Shaping a nanobody to the helical face of a YgaB-like protein

A methionine, long, flexible and oily, lay among the leucines on one helical face of the YgaB-like protein from Bacillaceae. That face was the target for a nanobody. Every structure and binding effect described here was inferred by computation, and none was observed in an experiment.

The target sequence: MDLFEHLVNEQLKTMDKLLFLHSEIERCQAIEKQLIELQQEAKLQSIQEEIRQMKRQLKEIQKMFEKQTEEVILSYQNERRHTREPSSTR

The starting nanobody: EVQLVESGGGLVQPGGSLRLSCAASGFNFKRRLVSWVRQAPGKGLEWIGTIVLPGIIFYNPSLKSLVTISRDNSKNTLYLQMNSLRAEDTATYYCAALIRRDVGGGERYAFYWGQGTTVTVSS

Predicted structure:
Amino acid sequence: MDLFEHLVNEQLKTMDKLLFLHSEIERCQAIEKQLIELQQEAKLQSIQEEIRQMKRQLKEIQKMFEKQTEEVILSYQNERRHTREPSSTR
Amino acid sequence: EVQLVESGGGLVQPGGSLRLSCAASGFNFKRRLVSWVRQAPGKGLEWIGTIVLPGIIFYNPSLKSLVTISRDNSKNTLYLQMNSLRAEDTATYYCAALIRRDVGGGERYAFYWGQGTTVTVSS
């Protein structure tokens, strides 16, 4: 496995974590909306704290994805794709 | 054959807006990581944003307020909307797709790049 493929695999793992956390936040936000409509203030505070914690985690994982995306692009930038690199794309 | 063709570049005044297109053939955008990347004259590549899955898009934080990425699946086309353009946004803009290839039962990835479209922001 070369460096490019290694970096891509790590990027894709981070993407999976992002998508899972995004869906969990959406689920908790739906619960939050329901609790607001029912005026359940004590339960509302609990779910709002959970959403805040997940959003903080999401920001950290997004930073990792952004860094990994740049690493993938830079690993590719160092290669020549013209006549000397036919095996990589064509 | 995989092909990416960027278009929509040109000369625009500071504060103006521009929409770039990336038309793809030979693969389906829906299942691929597709990115917009730019390169200003004399500088390295700068990542703009990546579309991940249906409508989930990640942006370079420094550019997030200036750009919007979208796609039209019926046309297999990716778009980059840029607003409030500045001279520092002058660059060649590329789309790049990460595509899985099957090789003897193994999985390998390759980046496919378009030729780029040039945007010049000048008064």
């Amino acid at each position: 496995m070369d460096l490019f493929e290694h970096l891509v695999n790590e990027q894709l793992k981070t993407m999976d974590k992002l998508l899972f956390l995004h869906s969990e936040i959406e689920r908790c936000q739906a619960i939050e909306k329901q609790l607001i409509e029912l005026q359940q203030e004590a339960k509302l505070q609990s779910i709002q704290e959970e959403i805040r914690q997940m959003k903080r985690q999401l920001k950290e994982i997004q930073k990792m994805f952004e860094k990994q995306t740049e690493e993938v692009i830079l690993s590719y930038q160092n290669e020549r794709r013209h006549t000397r690199e036919p095996s990589s794309t064509r | 054959e995989v092909q990416l063709v960027e278009s929509g570049g040109g000369l625009v005044q500071p504060g103006g807006s521009l929409r770039l297109s990336c038309a793809a053939s030979g693969f389906n955008f829906k299942r691929r990581l597709v990115s917009w990347v730019r390169q200003a004259p004399g500088k390295g590549l700068e990542w703009i944003g990546t579309i991940v899955l249906p409508g989930i898009i990640f942006y370079n934080p420094s550019l997030k307020s200036l750009v919007t990425i979208s796609r039209d699946n019926s046309k297999n086309t990716l778009y980059l909307q840029m607003n409030s353009l500045r001279a520092e946004d002058t660059a060649t803009y590329y789309c790049a797709a990460l595509i899985r290839r099957d090789v003897g039962g193994g999985e390998r990835y390759a980046f496919y790049w378009g030729q780029g479209t040039t945007v010049t922001v000048s008064s």

Residues were numbered sequentially along each chain, without an antibody numbering scheme. At the start, the binder's L33 in CDR1 rested on that methionine, target M15. In CDR2, V52 and L53 together covered target M15 and L19, while F58 lay against target L18, Q62 and F65. In CDR3, L98 and Y109 met target V8, R108 formed a salt bridge with target E5, and F111 sat among target F4, V72, I73 and Y76. The framework's L45, W47 and W113 lined the target helix from E66 to Q77.

The first variant, Y109->F with Y112->W in CDR3, was expected to bind about as well as the start. Without its hydroxyl, residue 109 kept target V8 and L12 and, in a shifted pose, added target F4 and a backbone hydrogen bond to E5. Position 112 made no lasting contact either way. The starting design remained the current lead.

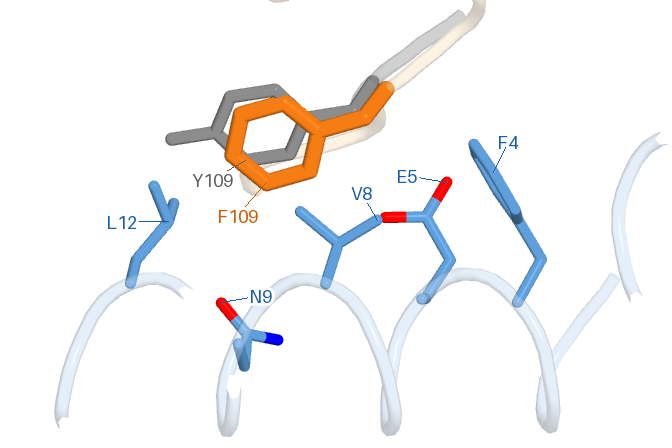
Y109->F, with the old side chain in gray, the new one in orange, and target F4, E5, V8 and L12 in blue. In every panel, a dashed line is a polar contact in that particular model; a bond that most other predictions lack is treated as absent in the text.

Combining E107->T, R108->E and Y109->P gave a poorer predicted binder. It could not be placed reliably on the target, so its contacts were unknown. Plausibly, turning R108 into an acid exchanged the salt bridge with target E5 for repulsion, though its two neighbours changed as well.

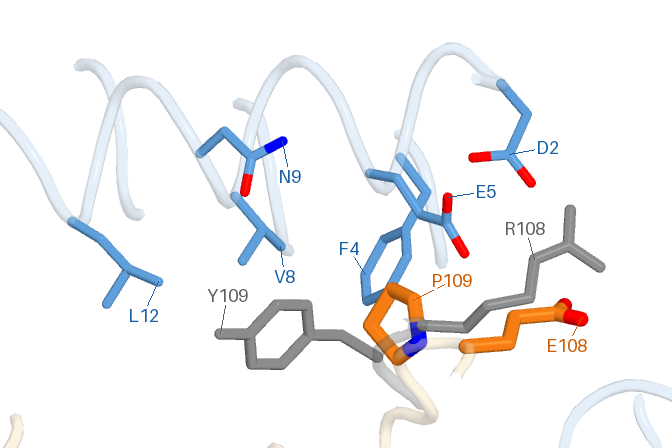
Y109->P and R108->E, overlaid on the earlier pose near target F4, E5, V8 and L12.

With L33->Q and E107->F, the nanobody was expected to be a stronger binder. Where leucine had rested on target M15, glutamine hydrogen-bonded to target Q11, pairing one amide with another. E107 had grazed target E5, and F107 found no steady partner. The pose shifted, and binder V52 lost target L19. The hydrogen bond seemed the likelier source of the gain, but neither replacement was tested alone. Both passed into the current lead.

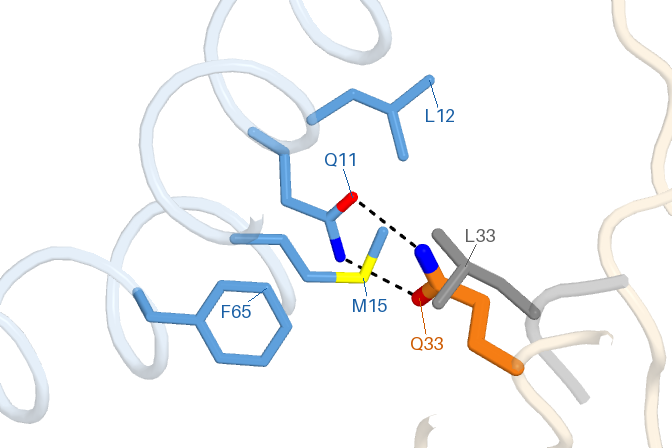
L33->Q beside target Q11, L12, M15 and F65.

A much poorer predicted binder came from T50->L, I56->S and Y109->V. No trustworthy pose emerged. In the current lead, I56 in CDR2 lay against target H22 and Y109 covered target V8 and L12, so shortening both may have loosened the two ends of the interface.

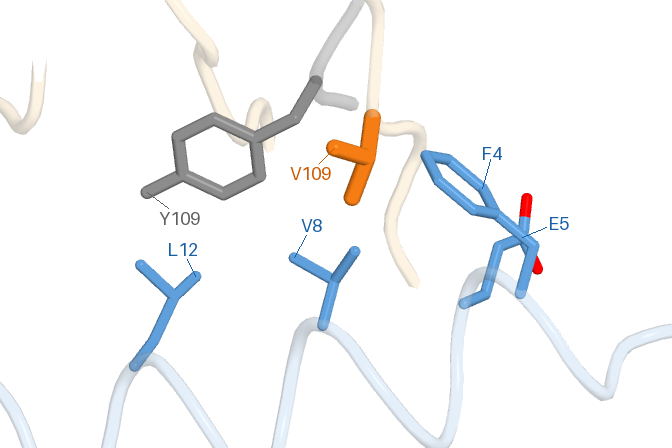
Y109->V near target F4, E5, V8 and L12.

The CDR2 replacements L53->W, P54->Y and I56->Y left predicted binding about the same. Positions 53 and 54 had only brushed target L19; now both rings pressed on it, and W53 also reached target M15. Y56 kept the contact with target H22 and added a hydrogen bond to it. The contacts did not explain why this brought no gain.

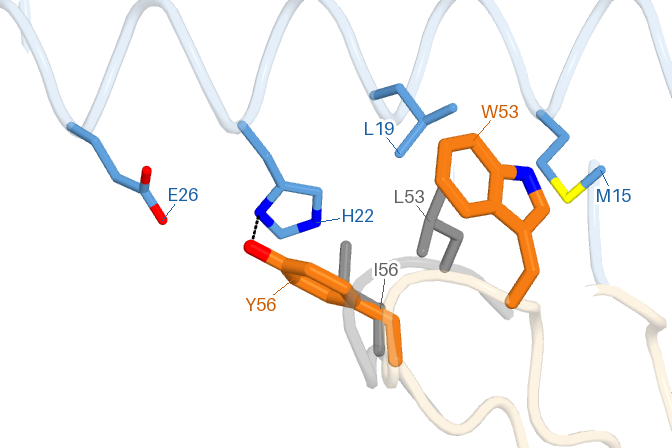
I56->Y and L53->W with target M15, L19, H22 and E26.

The variant carrying L98->V and F111->V was expected to be a weaker binder. L98 had sat against target V8, which the shorter valine scarcely reached. V111 kept target F4 and Y76 but lost V72 and I73. Although the pose moved and binder T50 gained target F65, the two valines probably left this hydrophobic patch underfilled.

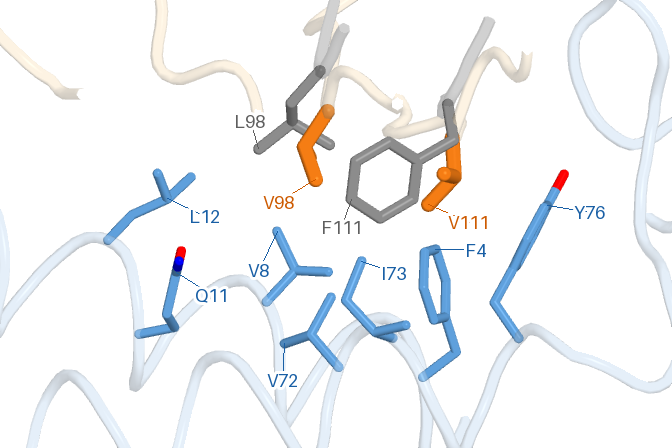
F111->V and L98->V among target F4, V8, V72, I73 and Y76.

Together, T50->L, L53->Y and Y59->H in CDR2 made a comparable predicted binder. T50 had skimmed target T69, whereas L50 settled on target F65; meanwhile binder W47 lost target I73, perhaps offsetting that. Positions 53 and 59 stayed at the fringes of target L19 and E66. Leucine at 50 was therefore tolerable, at least in this company.

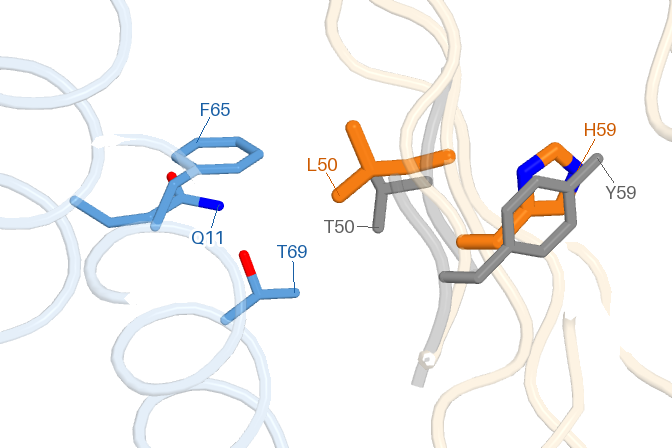
T50->L and Y59->H with target Q11, F65 and T69.

After L53->K, F58->L and R108->S, the design was expected to be a far weaker binder. It had no dependable pose. In the current lead, L53 and R108 made only glancing contact with target L19 and E5, whereas F58 spread its ring over target L18, Q62 and F65. Losing that broad surface was the most plausible cause.

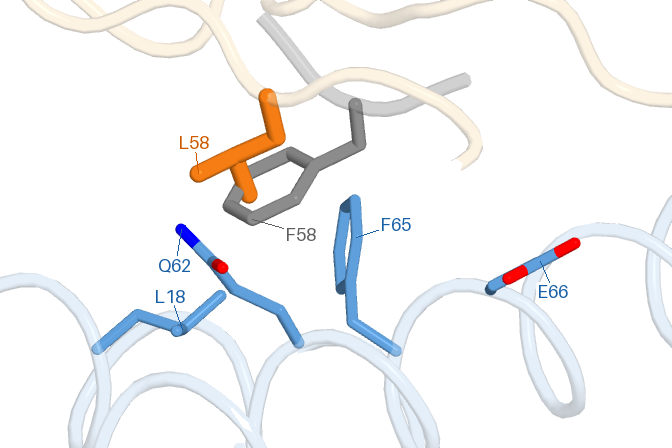
F58->L beside target L18, Q62, F65 and E66.

Q33->L, Y59->M and Y109->F produced a poorer predicted binder. The restored leucine touched target Q11, M15 and F65, and binder V52 regained target L19, but the hydrogen bond to target Q11 was gone. Positions 59 and 109 kept their former contacts. This suggested that satisfying the target's amide was worth more than extra nonpolar packing around it.

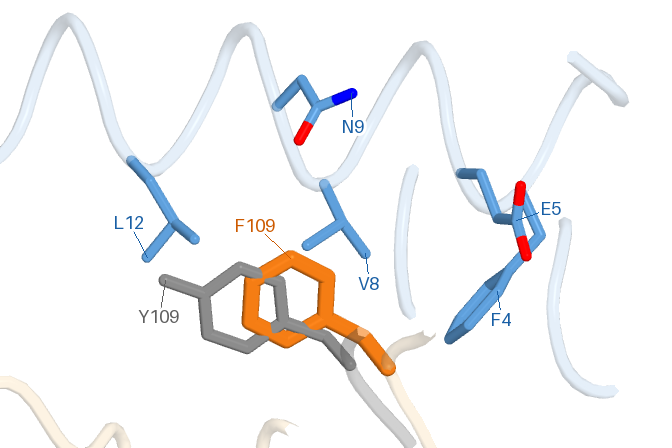
Y109->F near target F4, E5, V8, N9 and L12.

Predicted binding was essentially unchanged by I56->L, Y109->P and F111->L. Leucine took over the contact with target H22, as suited a near twin of isoleucine. P109 kept target V8 and exchanged L12 for E5. L111 retained only target Y76 from the ring's former partners, while binder V52 recovered target L19. None of these replacements was carried forward.

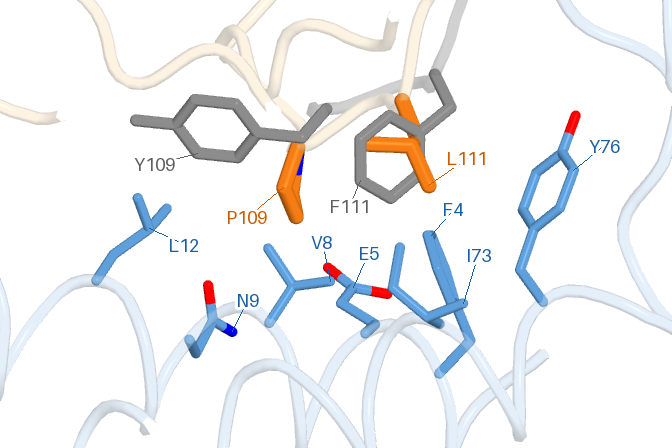
F111->L and Y109->P with target F4, E5, V8, I73 and Y76.

The variant with I56->V, F58->N and L98->H was a much poorer predicted binder. Its position on the target could not be settled. The replacements shortened the side chain on target H22 and put polar groups where hydrophobic ones had met target L18, F65 and V8. Polar groups are costly to bury without partners, which may have contributed.

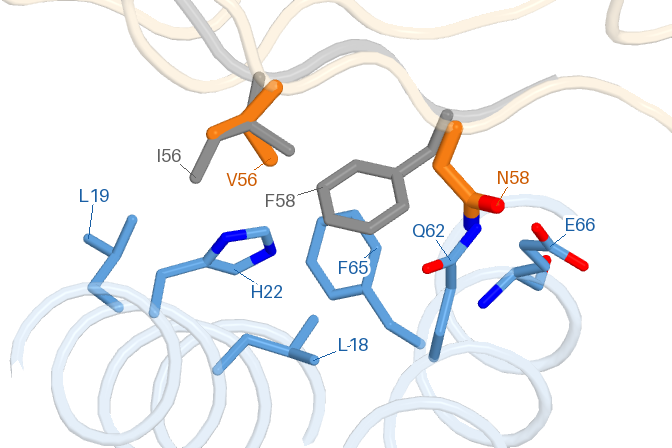
F58->N and I56->V, overlaid on the earlier pose near target L18, H22, Q62 and F65.

Two prolines, L53->P and Y109->P, yielded neither a better nor a poorer predicted binder. Position 53 still only brushed target L19. Tyrosine at 109 had covered target V8 and L12, and the compact proline ring lay instead against target F4, E5 and V8, apparently an even trade.

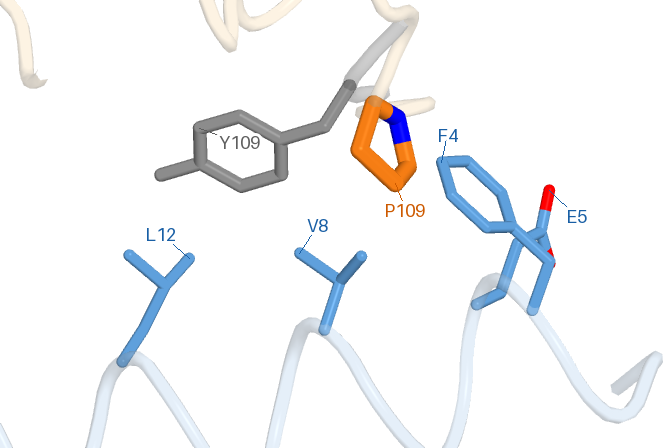
Y109->P beside target F4, E5, V8 and L12.

V52->I, R100->V and Y109->P made a better predicted binder. One carbon larger than valine, I52 held target M15 and also reached L19. In CDR3, V100 grazed target L12 where arginine had had no stable contact, and P109 again met target F4, E5 and V8. Elsewhere, binder F107 now lay on target E5 and V8, and binder W47 gained target E70. Because proline had brought no gain before, the benefit may have come from the other replacements or from the combination. All three joined the current lead.

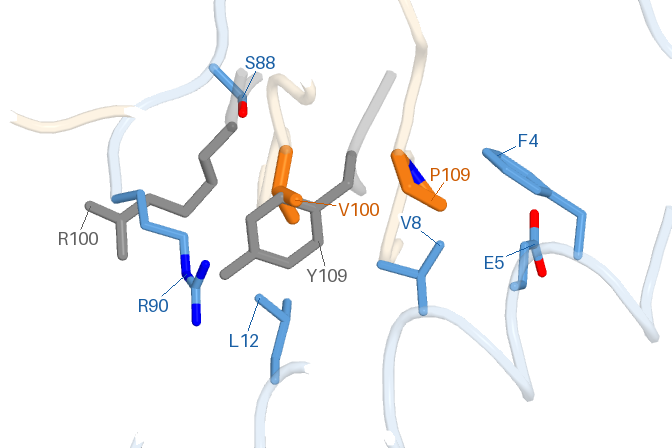
Y109->P and R100->V with target F4, E5, V8 and L12.

With Q33->F, R101->L and F107->S, the nanobody was expected to be a much weaker binder. No reliable pose was found. Phenylalanine could not supply the hydrogen bond to target Q11, and serine was too small to replace a ring spanning target E5, V8, N9 and L12. Either loss seemed more serious than that of R101, which had hardly met target P86.

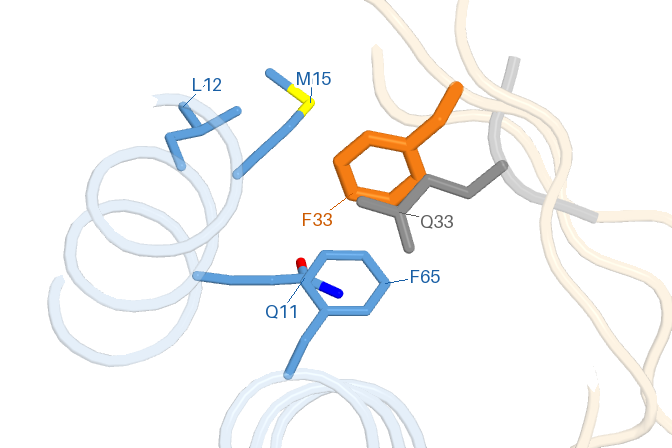
Q33->F among target Q11, L12, M15 and F65.

The combination of F58->D, R101->Y and F111->M was a far poorer predicted binder. D58 kept target L18 and Q62, even hydrogen-bonding to the latter, but lost F65 and E66. M111 preserved the ring's partners and added a backbone hydrogen bond to target Y76, while Y101 made no lasting contact. Binder W113 gained target I73, and binder W47 lost target E70. Suspicion fell mainly on the aspartate, a negative charge placed by a hydrophobic patch and the acidic target E66.

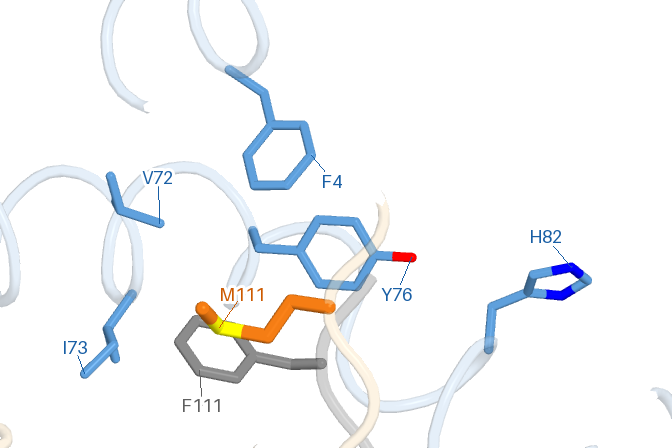
F111->M among target F4, V72, I73 and Y76.

A much weaker binder was expected from F58->W, P109->I and Y112->N. The model offered no convincing pose. Tryptophan may have been too bulky for the space by target L18 and F65, or removing proline may have freed the loop at target F4, E5 and V8. Y112 had only skimmed target P86.

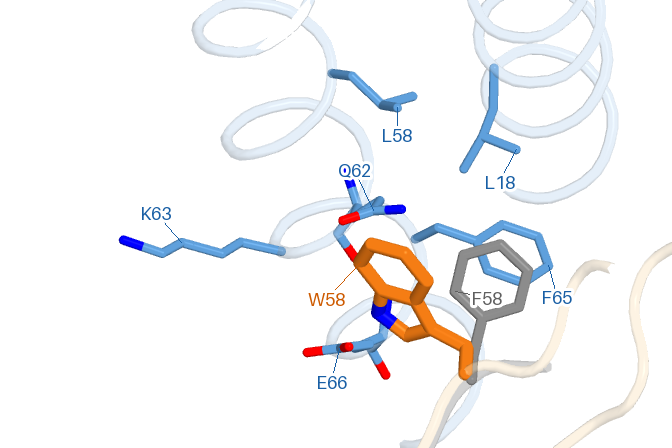
F58->W, overlaid on the earlier pose near target L18, Q62, F65 and E66.

The variant with R31->S, P54->I and F111->L was expected to be a stronger binder. Proline at 54 had scarcely reached target L19, whereas isoleucine lay against both L19 and H22, and binder L53 closed onto target L19 too. L111 kept target F4 and Y76 while giving up V72 and I73, and binder L45 gained a backbone hydrogen bond to target Q77. Position 31 in CDR1 had no steady contact before or after. Closer CDR2 packing was a reasonable explanation, though not an isolated one. All three replacements were kept.

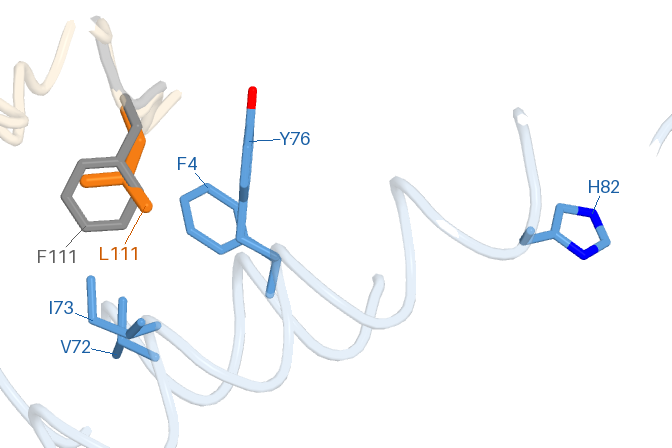
F111->L among target F4, V72, I73 and Y76.

T50->E, I56->Q and L98->Y resulted in a much poorer predicted binder than the current lead. Without a credible pose, only the old contacts offered clues. A charge arrived near target T69, a polar amide replaced the hydrocarbon on target H22, and a large ring replaced the leucine on target V8. Any of these could have disturbed the fit.

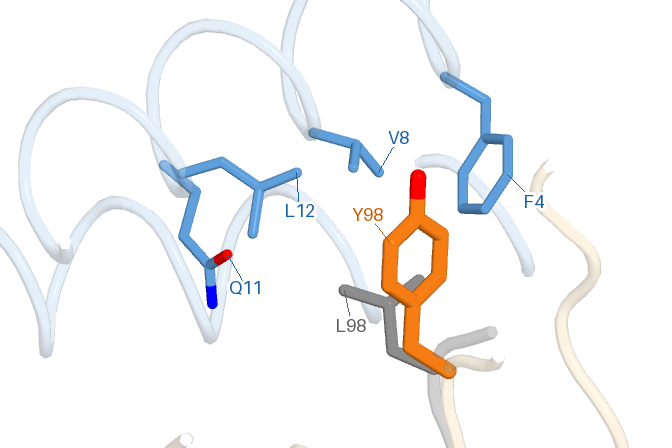
L98->Y, overlaid on the earlier pose near target F4, V8, Q11 and L12.

The best design overall carried R31->S, L33->Q, V52->I, P54->I, R100->V, E107->F, Y109->P and F111->L. It was a far better predicted binder than the start, although its interface was modelled with only moderate confidence.

Its sequence: EVQLVESGGGLVQPGGSLRLSCAASGFNFKSRQVSWVRQAPGKGLEWIGTIILIGIIFYNPSLKSLVTISRDNSKNTLYLQMNSLRAEDTATYYCAALIVRDVGGGFRPALYWGQGTTVTVSS

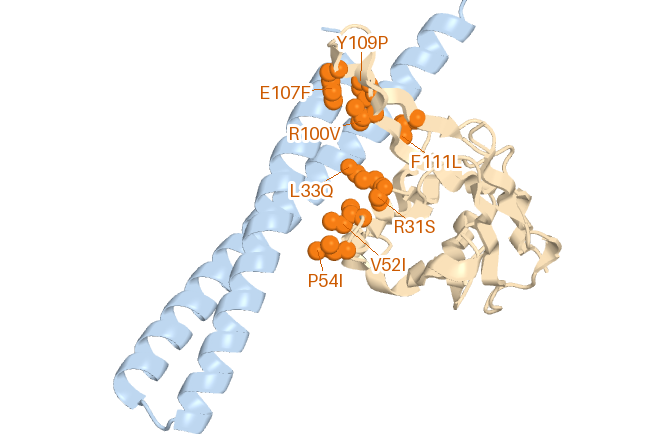
The whole final complex, with the target in pale blue, the binder in pale orange, and side chains that differ from the start as orange spheres.

The predictions favored a largely hydrophobic binder surface with a well-placed polar partner: glutamine at 33, hydrogen-bonded to target Q11. They also favored phenylalanine at 58 against target L18, Q62, F65 and E66. Every variant that changed it fared far worse, though each carried other replacements too. Aliphatic side chains at 52, 54 and 56 suited the strip of target M15, L19 and H22, while position 53 accepted several shapes.

Around target F4, V8, L12 and Y76, the favored CDR3 had leucine at 98, phenylalanine at 107, proline or an aromatic ring at 109, and leucine or phenylalanine at 111. The framework's V37, L45, W47 and W113, never varied, covered the target helix from E66 to Q77. The choices to avoid, judging from replacements made in groups, were losing the amide at 33, replacing F58 or L98, and putting small or polar nonaromatic residues at 56 or beta-branched ones at 109. Added bulk and extra contacts did not by themselves make a better predicted binder.